How can a binder hold a surface that is part helix and part extended chain, with small hydrophobic patches scattered among charges of both signs? That is the problem this site on a TetR family transcriptional regulator from Pseudomonadota poses for a nanobody. All structures and binding effects here are computed; none are measured.

Target: MAKTHPDVRQESRSDRVRTQILETASGLFYRNGVRAVGMEQIVAESGIAKTTIYRHFETKDALIEAFLQKEDAEFWAQWDAVVGDASGLEALDRLSLWIGNRVRRDGYRGCPQLNLAAEYADESHPARIVARAHKAEMFRRLSLLCAGQGGTDADEQAMRIALFFDGVFMSGGRLNDRDAPELVRRAVRRLAAP

Starting nanobody: QLQLVETGGGLVKPGGSLRLSCVVSGFPFSNAIMAWVRQAPGKELEWVSSIYIEIGVTYYEDSVKGRFTISTDNAKNTLYLQMSSLKPEDTAVYYCARLIAGPKYYIIYHWGQGTQVTVSS

Numbering is sequential along each chain, not by an antibody scheme. Residues belong to the binder unless marked as the target's. Each design is compared with the parent sequence, the best so far.

## Design 1

Does Asn31Glu/Gly102Leu/Lys104Gly do anything to binding at all?

Prediction: Yes, it strengthens it. In CDR1, Asn31 only rests against target Arg105, whereas Glu31 adds a salt bridge. In CDR3, Leu102 grazes target Ala73 as glycine did, and Gly104 just reaches target Asp7. The charge pair is the likeliest contributor, though it is not isolated. All three substitutions carry forward.

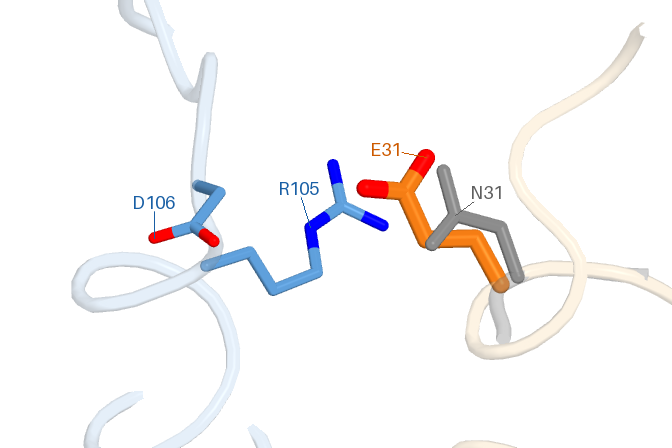
Asn31Glu, with the old side chain gray, the new one orange, and target Arg105 and Asp106 blue. Here and below, any dashes link polar atoms that lie close in one sampled model; only those that persist from model to model count as bonds in the text.

## Design 2

Could Tyr52Phe boost affinity for the target?

Prediction: Yes, it likely boosts it greatly. Either ring at this CDR2 position lies against target Ala77, Gln78 and Ala81, so the contacts alone do not explain the gain. Perhaps removing the hydroxyl avoids burying a polar group against an alanine-rich helix. Phe52 is kept.

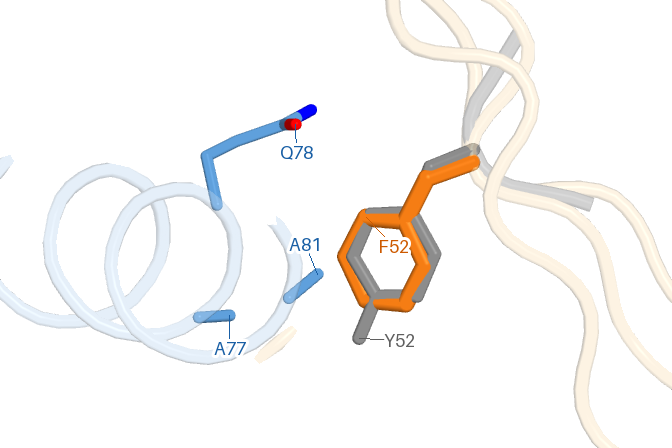
Tyr52Phe beside target Ala77, Gln78 and Ala81.

## Design 3

Does binding survive Phe52Val/Arg98His/Tyr106Phe intact?

Prediction: No, it weakens sharply. The small Val52 retains only target Ala81. In CDR3, His98 loses arginine's salt bridge to target Glu23, and Phe106 loses target Ala77. Any of these losses could matter, and the parent sequence stands.

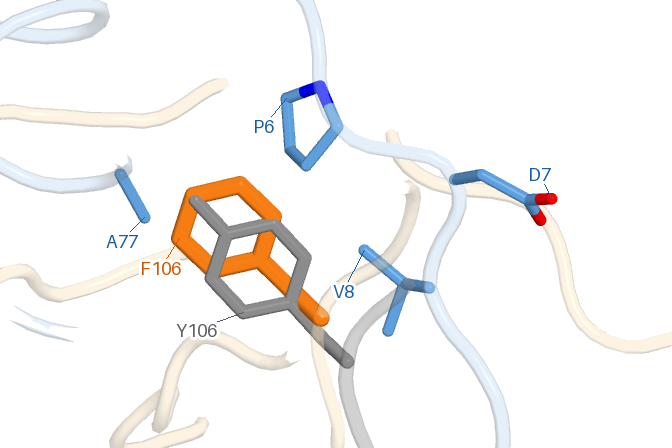
Tyr106Phe with target Pro6, Asp7, Val8 and Ala77.

## Design 4

Does Ile33His/Leu102Met/Tyr109Leu affect binding at all?

Prediction: Yes, it strengthens it. In CDR1, His33 gives up a faint contact with target Gln78. In CDR3, Met102 still grazes target Ala73, while Leu109 keeps target Glu23 but releases target Thr19. Glu54 also loses its salt bridge to target Arg102, and Ile108 its backbone hydrogen bond to target Arg9. These contacts do not account for the improvement. This becomes the parent sequence.

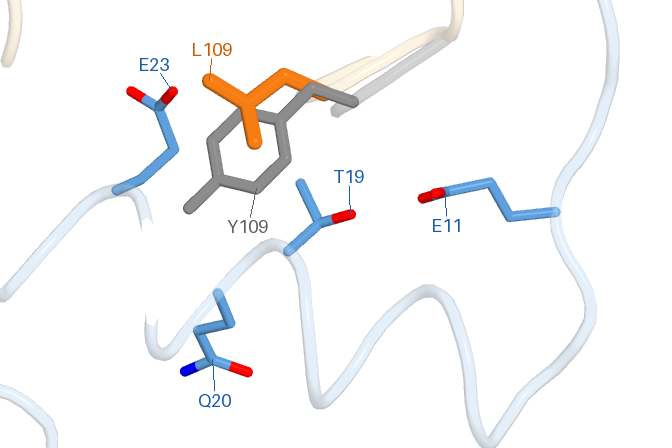
Tyr109Leu with target Glu11, Thr19, Gln20 and Glu23.

## Design 5

Could Phe52Leu/Leu99His/Tyr106Phe raise affinity?

Prediction: No, it likely reduces it severely. In the parent sequence, Phe52 covers the target helix, while CDR3's Leu99 and Tyr106 both meet target Val8. Polar histidine may suit that hydrophobic spot poorly, but the new complex cannot be placed reliably enough to tell. Nothing is kept.

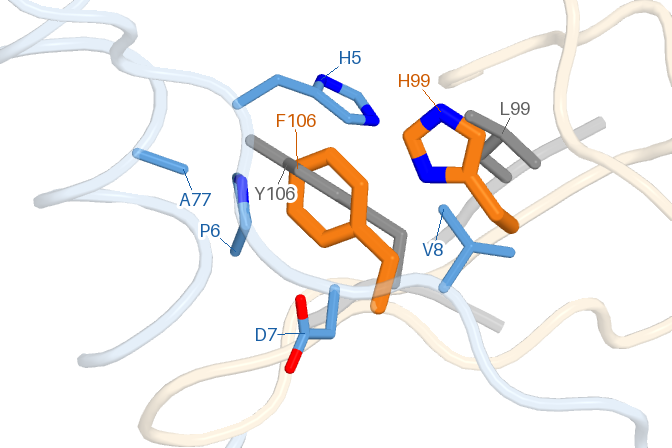
Tyr106Phe and Leu99His with target Pro6, Val8 and Ala77.

## Design 6

Does binding come through Phe52Leu/Tyr59Trp/Tyr106Val intact?

Prediction: No, it weakens greatly. Leu52 holds only target Gln78, and Val106 loses target Ala77 despite keeping its backbone hydrogen bonds. In CDR2, Trp59 replaces glancing contacts with packing against target Thr4, His5 and Ala81. That apparently cannot offset losing the rings at 52 and 106, and the design is dropped.

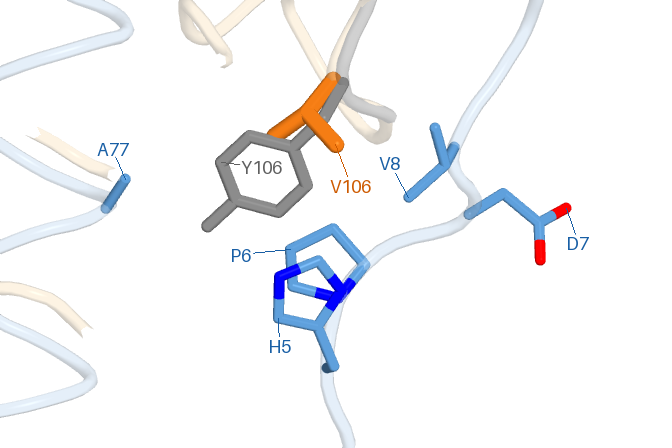
Tyr106Val with target Pro6, Asp7, Val8 and Ala77.

## Design 7

Does Val57Leu/Gly104Thr/Tyr105Gln make any difference to binding?

Prediction: Yes, it weakens it greatly. Beforehand, CDR2's Val57 touches target Ala81, Gly104 skims target Lys3 and Asp7, and CDR3's Tyr105 lies against target Asp7 and Arg9. No dependable arrangement emerges afterward, so the cause is unresolved. The parent sequence stays.

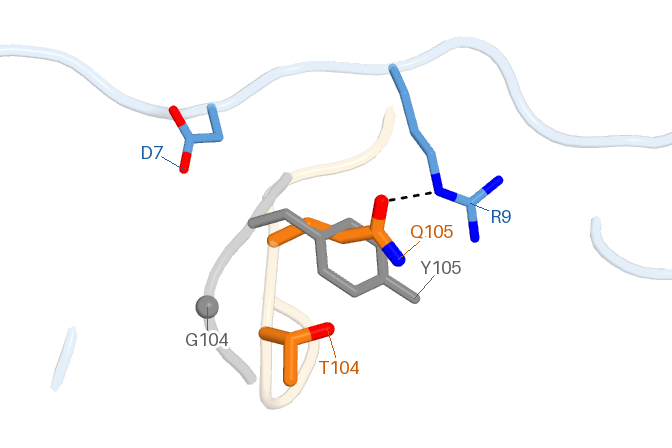
Tyr105Gln and Gly104Thr with target Asp7 and Arg9.

## Design 8

Could Ser50Thr tighten binding?

Prediction: No, it likely reduces it. Ser50 in CDR2 only brushes target Pro6, whereas Thr50 packs against target His5 and hydrogen-bonds to it. Added contacts do not explain a loss, though the extra methyl group may crowd this spot. Serine stays.

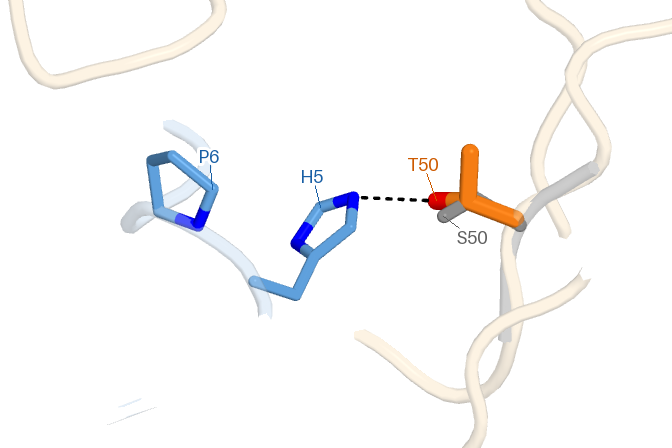
Ser50Thr beside target His5 and Pro6.

## Design 9

Does binding survive Glu31Gly/Ile55Leu/Tyr59His intact?

Prediction: No, it weakens. Gly31 forfeits the salt bridge to target Arg105. In CDR2, Leu55 keeps target Val82 and Trp98 but trades target Ala81 for Gln78, while His59 settles on target Ala81. The missing charge is a plausible cause. None of these carries forward.

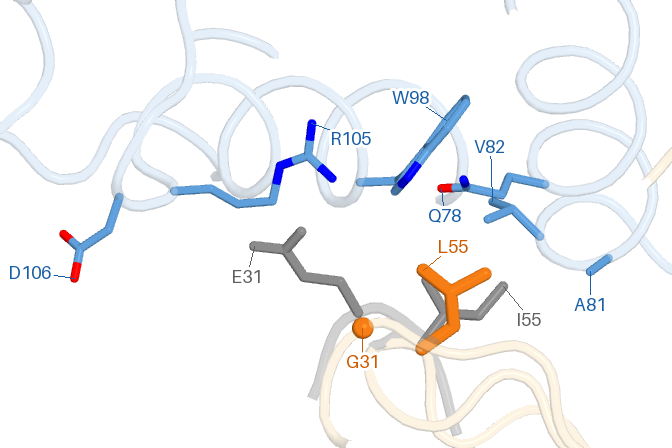
Ile55Leu and Glu31Gly with target Gln78, Ala81, Val82, Trp98 and Arg105.

## Design 10

Does Glu31Val/Glu54Asp/Leu109Val change binding at all?

Prediction: Yes, it weakens it. Val31 touches target Arg105 but cannot pair with its charge, while the shorter Asp54 in CDR2 keeps its salt bridge to that arginine but loses packing. Val109 shifts from target Glu23 to Thr19. A looser hold on the arginine may be responsible. The parent sequence remains.

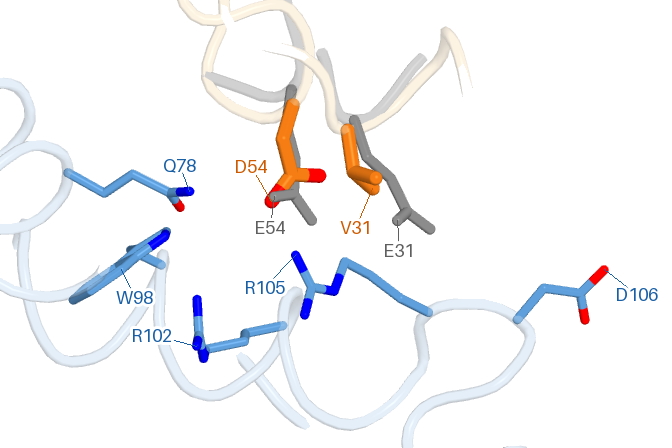
Glu54Asp and Glu31Val with target Arg102, Arg105 and Asp106.

## Design 11

Could Ile100Asn/Pro103Ile/Tyr105Gln boost affinity?

Prediction: No, it likely falls steeply. Within CDR3, position 100 remains marginal to the interface, and Ile103 loses proline's light touch on target Ala73. Gln105 hydrogen-bonds to target Arg9 but leaves target Asp7. These changes seem small for such a drop, so altered loop shape may contribute. The design is set aside.

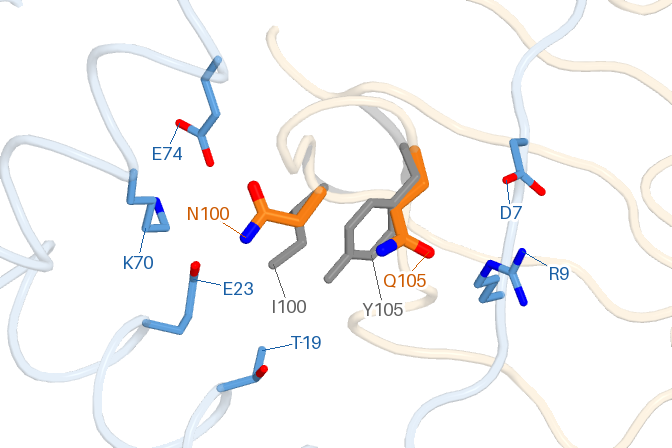
Tyr105Gln and Ile100Asn with target Asp7, Arg9, Lys70 and Glu74.

## Design 12

Does binding withstand Ala101Thr/Gly104Tyr/Tyr106Leu?

Prediction: No, it weakens. Thr101 in CDR3 gains target Ala77 but loses a backbone hydrogen bond to target Glu74. Leu106 lets go of target Ala77, and Tyr104 merely grazes target Asp7. Glu31's salt bridge also disappears, leaving several possible causes. Nothing carries forward.

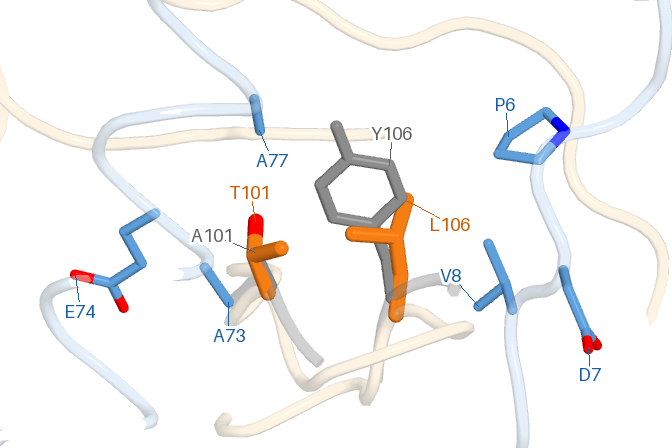
Tyr106Leu and Ala101Thr with target Pro6, Val8, Glu74 and Ala77.

## Design 13

Does Glu31Leu/Gly104Lys/Leu109Tyr do anything to binding?

Prediction: Yes, it weakens it greatly. Leu31 meets target Arg105 without a salt bridge. The other substitutions restore starting residues: Lys104 skims target Asp7, and Tyr109 adds target Thr19 and Gln20. Partly undoing two earlier gains may explain the drop, despite the broader contact. The parent sequence holds.

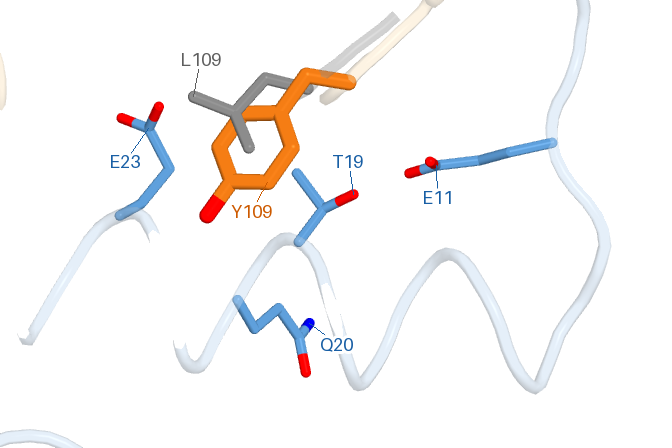
Leu109Tyr with target Glu11, Thr19, Gln20 and Glu23.

## Design 14

Could Glu31Arg/Glu54Thr/Tyr105Met increase affinity?

Prediction: No, it likely reduces it sharply. Met105 preserves tyrosine's contacts with target Asp7 and Arg9, but both salt bridges to target Arg105 vanish, and Arg31 brings a like charge nearby. Electrostatics is the probable cause. The design is dropped.

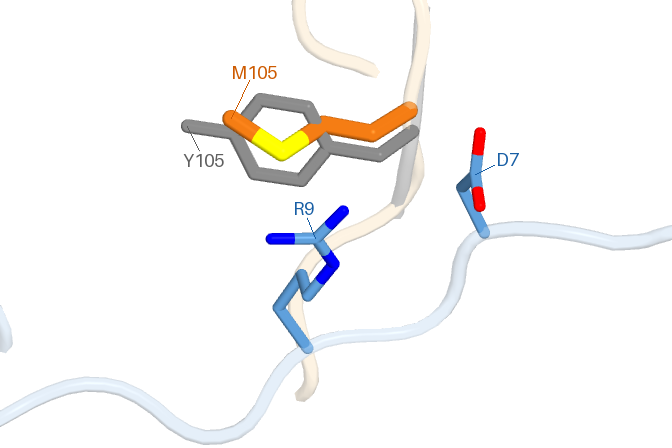
Tyr105Met with target Asp7 and Arg9.

## Design 15

Does binding survive Thr58Ala/Met102Leu/Ile107Val intact?

Prediction: Yes, and it improves. Position 58 in CDR2 has no lasting target contact either way. Leu102 lightly touches target Glu11, Thr19 and Leu22 as well as the Ala73 that methionine reached. Val107 in CDR3 keeps target Glu11 but releases target Thr19. These small shifts offer no clear explanation. All three substitutions are kept.

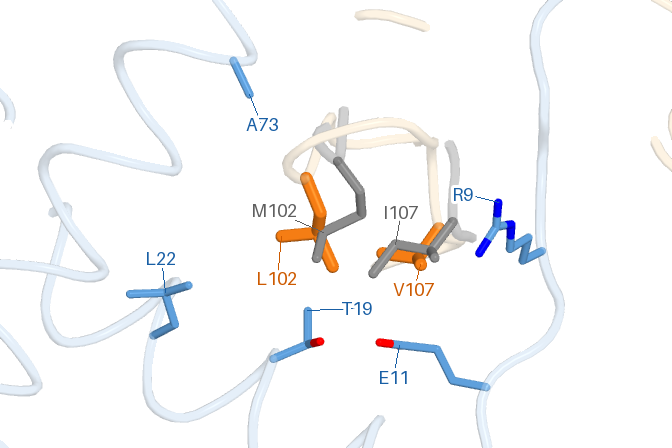
Ile107Val and Met102Leu with target Glu11, Thr19, Leu22 and Ala73.

## Design 16

Does Tyr105Arg affect binding at all?

Prediction: Not really, it is about neutral. Tyrosine's packing against target Asp7 and Arg9 gives way to glancing contacts with target Asp7 and Glu11. Either the ring contributes little, or attraction to those acids compensates. The parent sequence is retained.

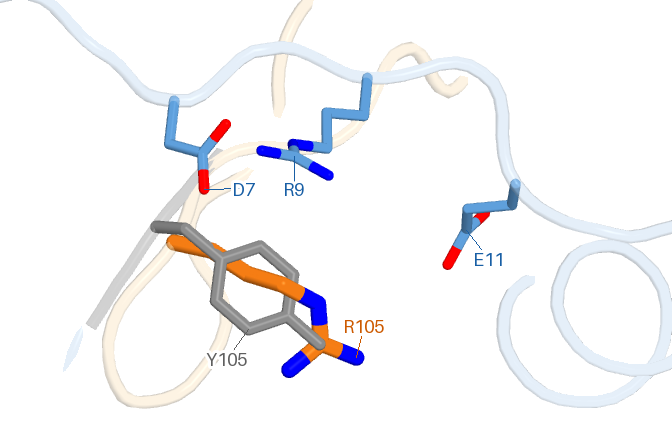
Tyr105Arg with target Asp7, Arg9 and Glu11.

## What the target wants

Design 15 is the best overall, with far stronger predicted binding than the start. It carries Asn31Glu/Ile33His/Tyr52Phe/Thr58Ala/Gly102Leu/Lys104Gly/Ile107Val/Tyr109Leu.

Final nanobody: QLQLVETGGGLVKPGGSLRLSCVVSGFPFSEAHMAWVRQAPGKELEWVSSIFIEIGVAYYEDSVKGRFTISTDNAKNTLYLQMSSLKPEDTAVYYCARLIALPGYYVILHWGQGTQVTVSS

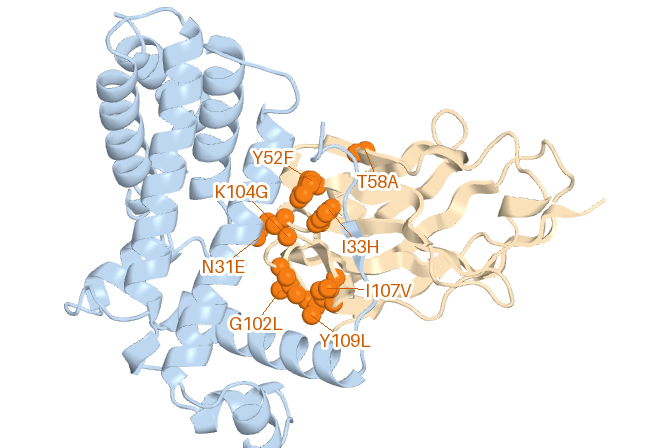
The final complex, with the target pale blue, the binder pale orange, and side chains that differ from the start as orange spheres.

The predictions favor hydrophobic cover for the target helices. Phenylalanine at 52, the only gain traced to a single substitution, meets target Ala77, Gln78 and Ala81, with Ile55 on target Val82 and Trp98. They also favor complementary charges: glutamates at 31 and 54 for target Arg105, and Arg98 for target Glu23.

Along the target's extended N-terminal segment, framework Trp47, Leu99 and Tyr106 gather around target Val8. Tyr106 also pairs its backbone with target Asp7 and Arg9 and reaches target Ala77. Every design replacing it fares worse, although none changes it alone. Position 105 accepts tyrosine or arginine.

The predictions argue against removing the acid at 31, shrinking the rings at 52 and 106 to aliphatic side chains, or placing threonine at 50, though only the last is tested alone. They also caution against adding contacts for their own sake, since a busier interface can have weaker predicted binding.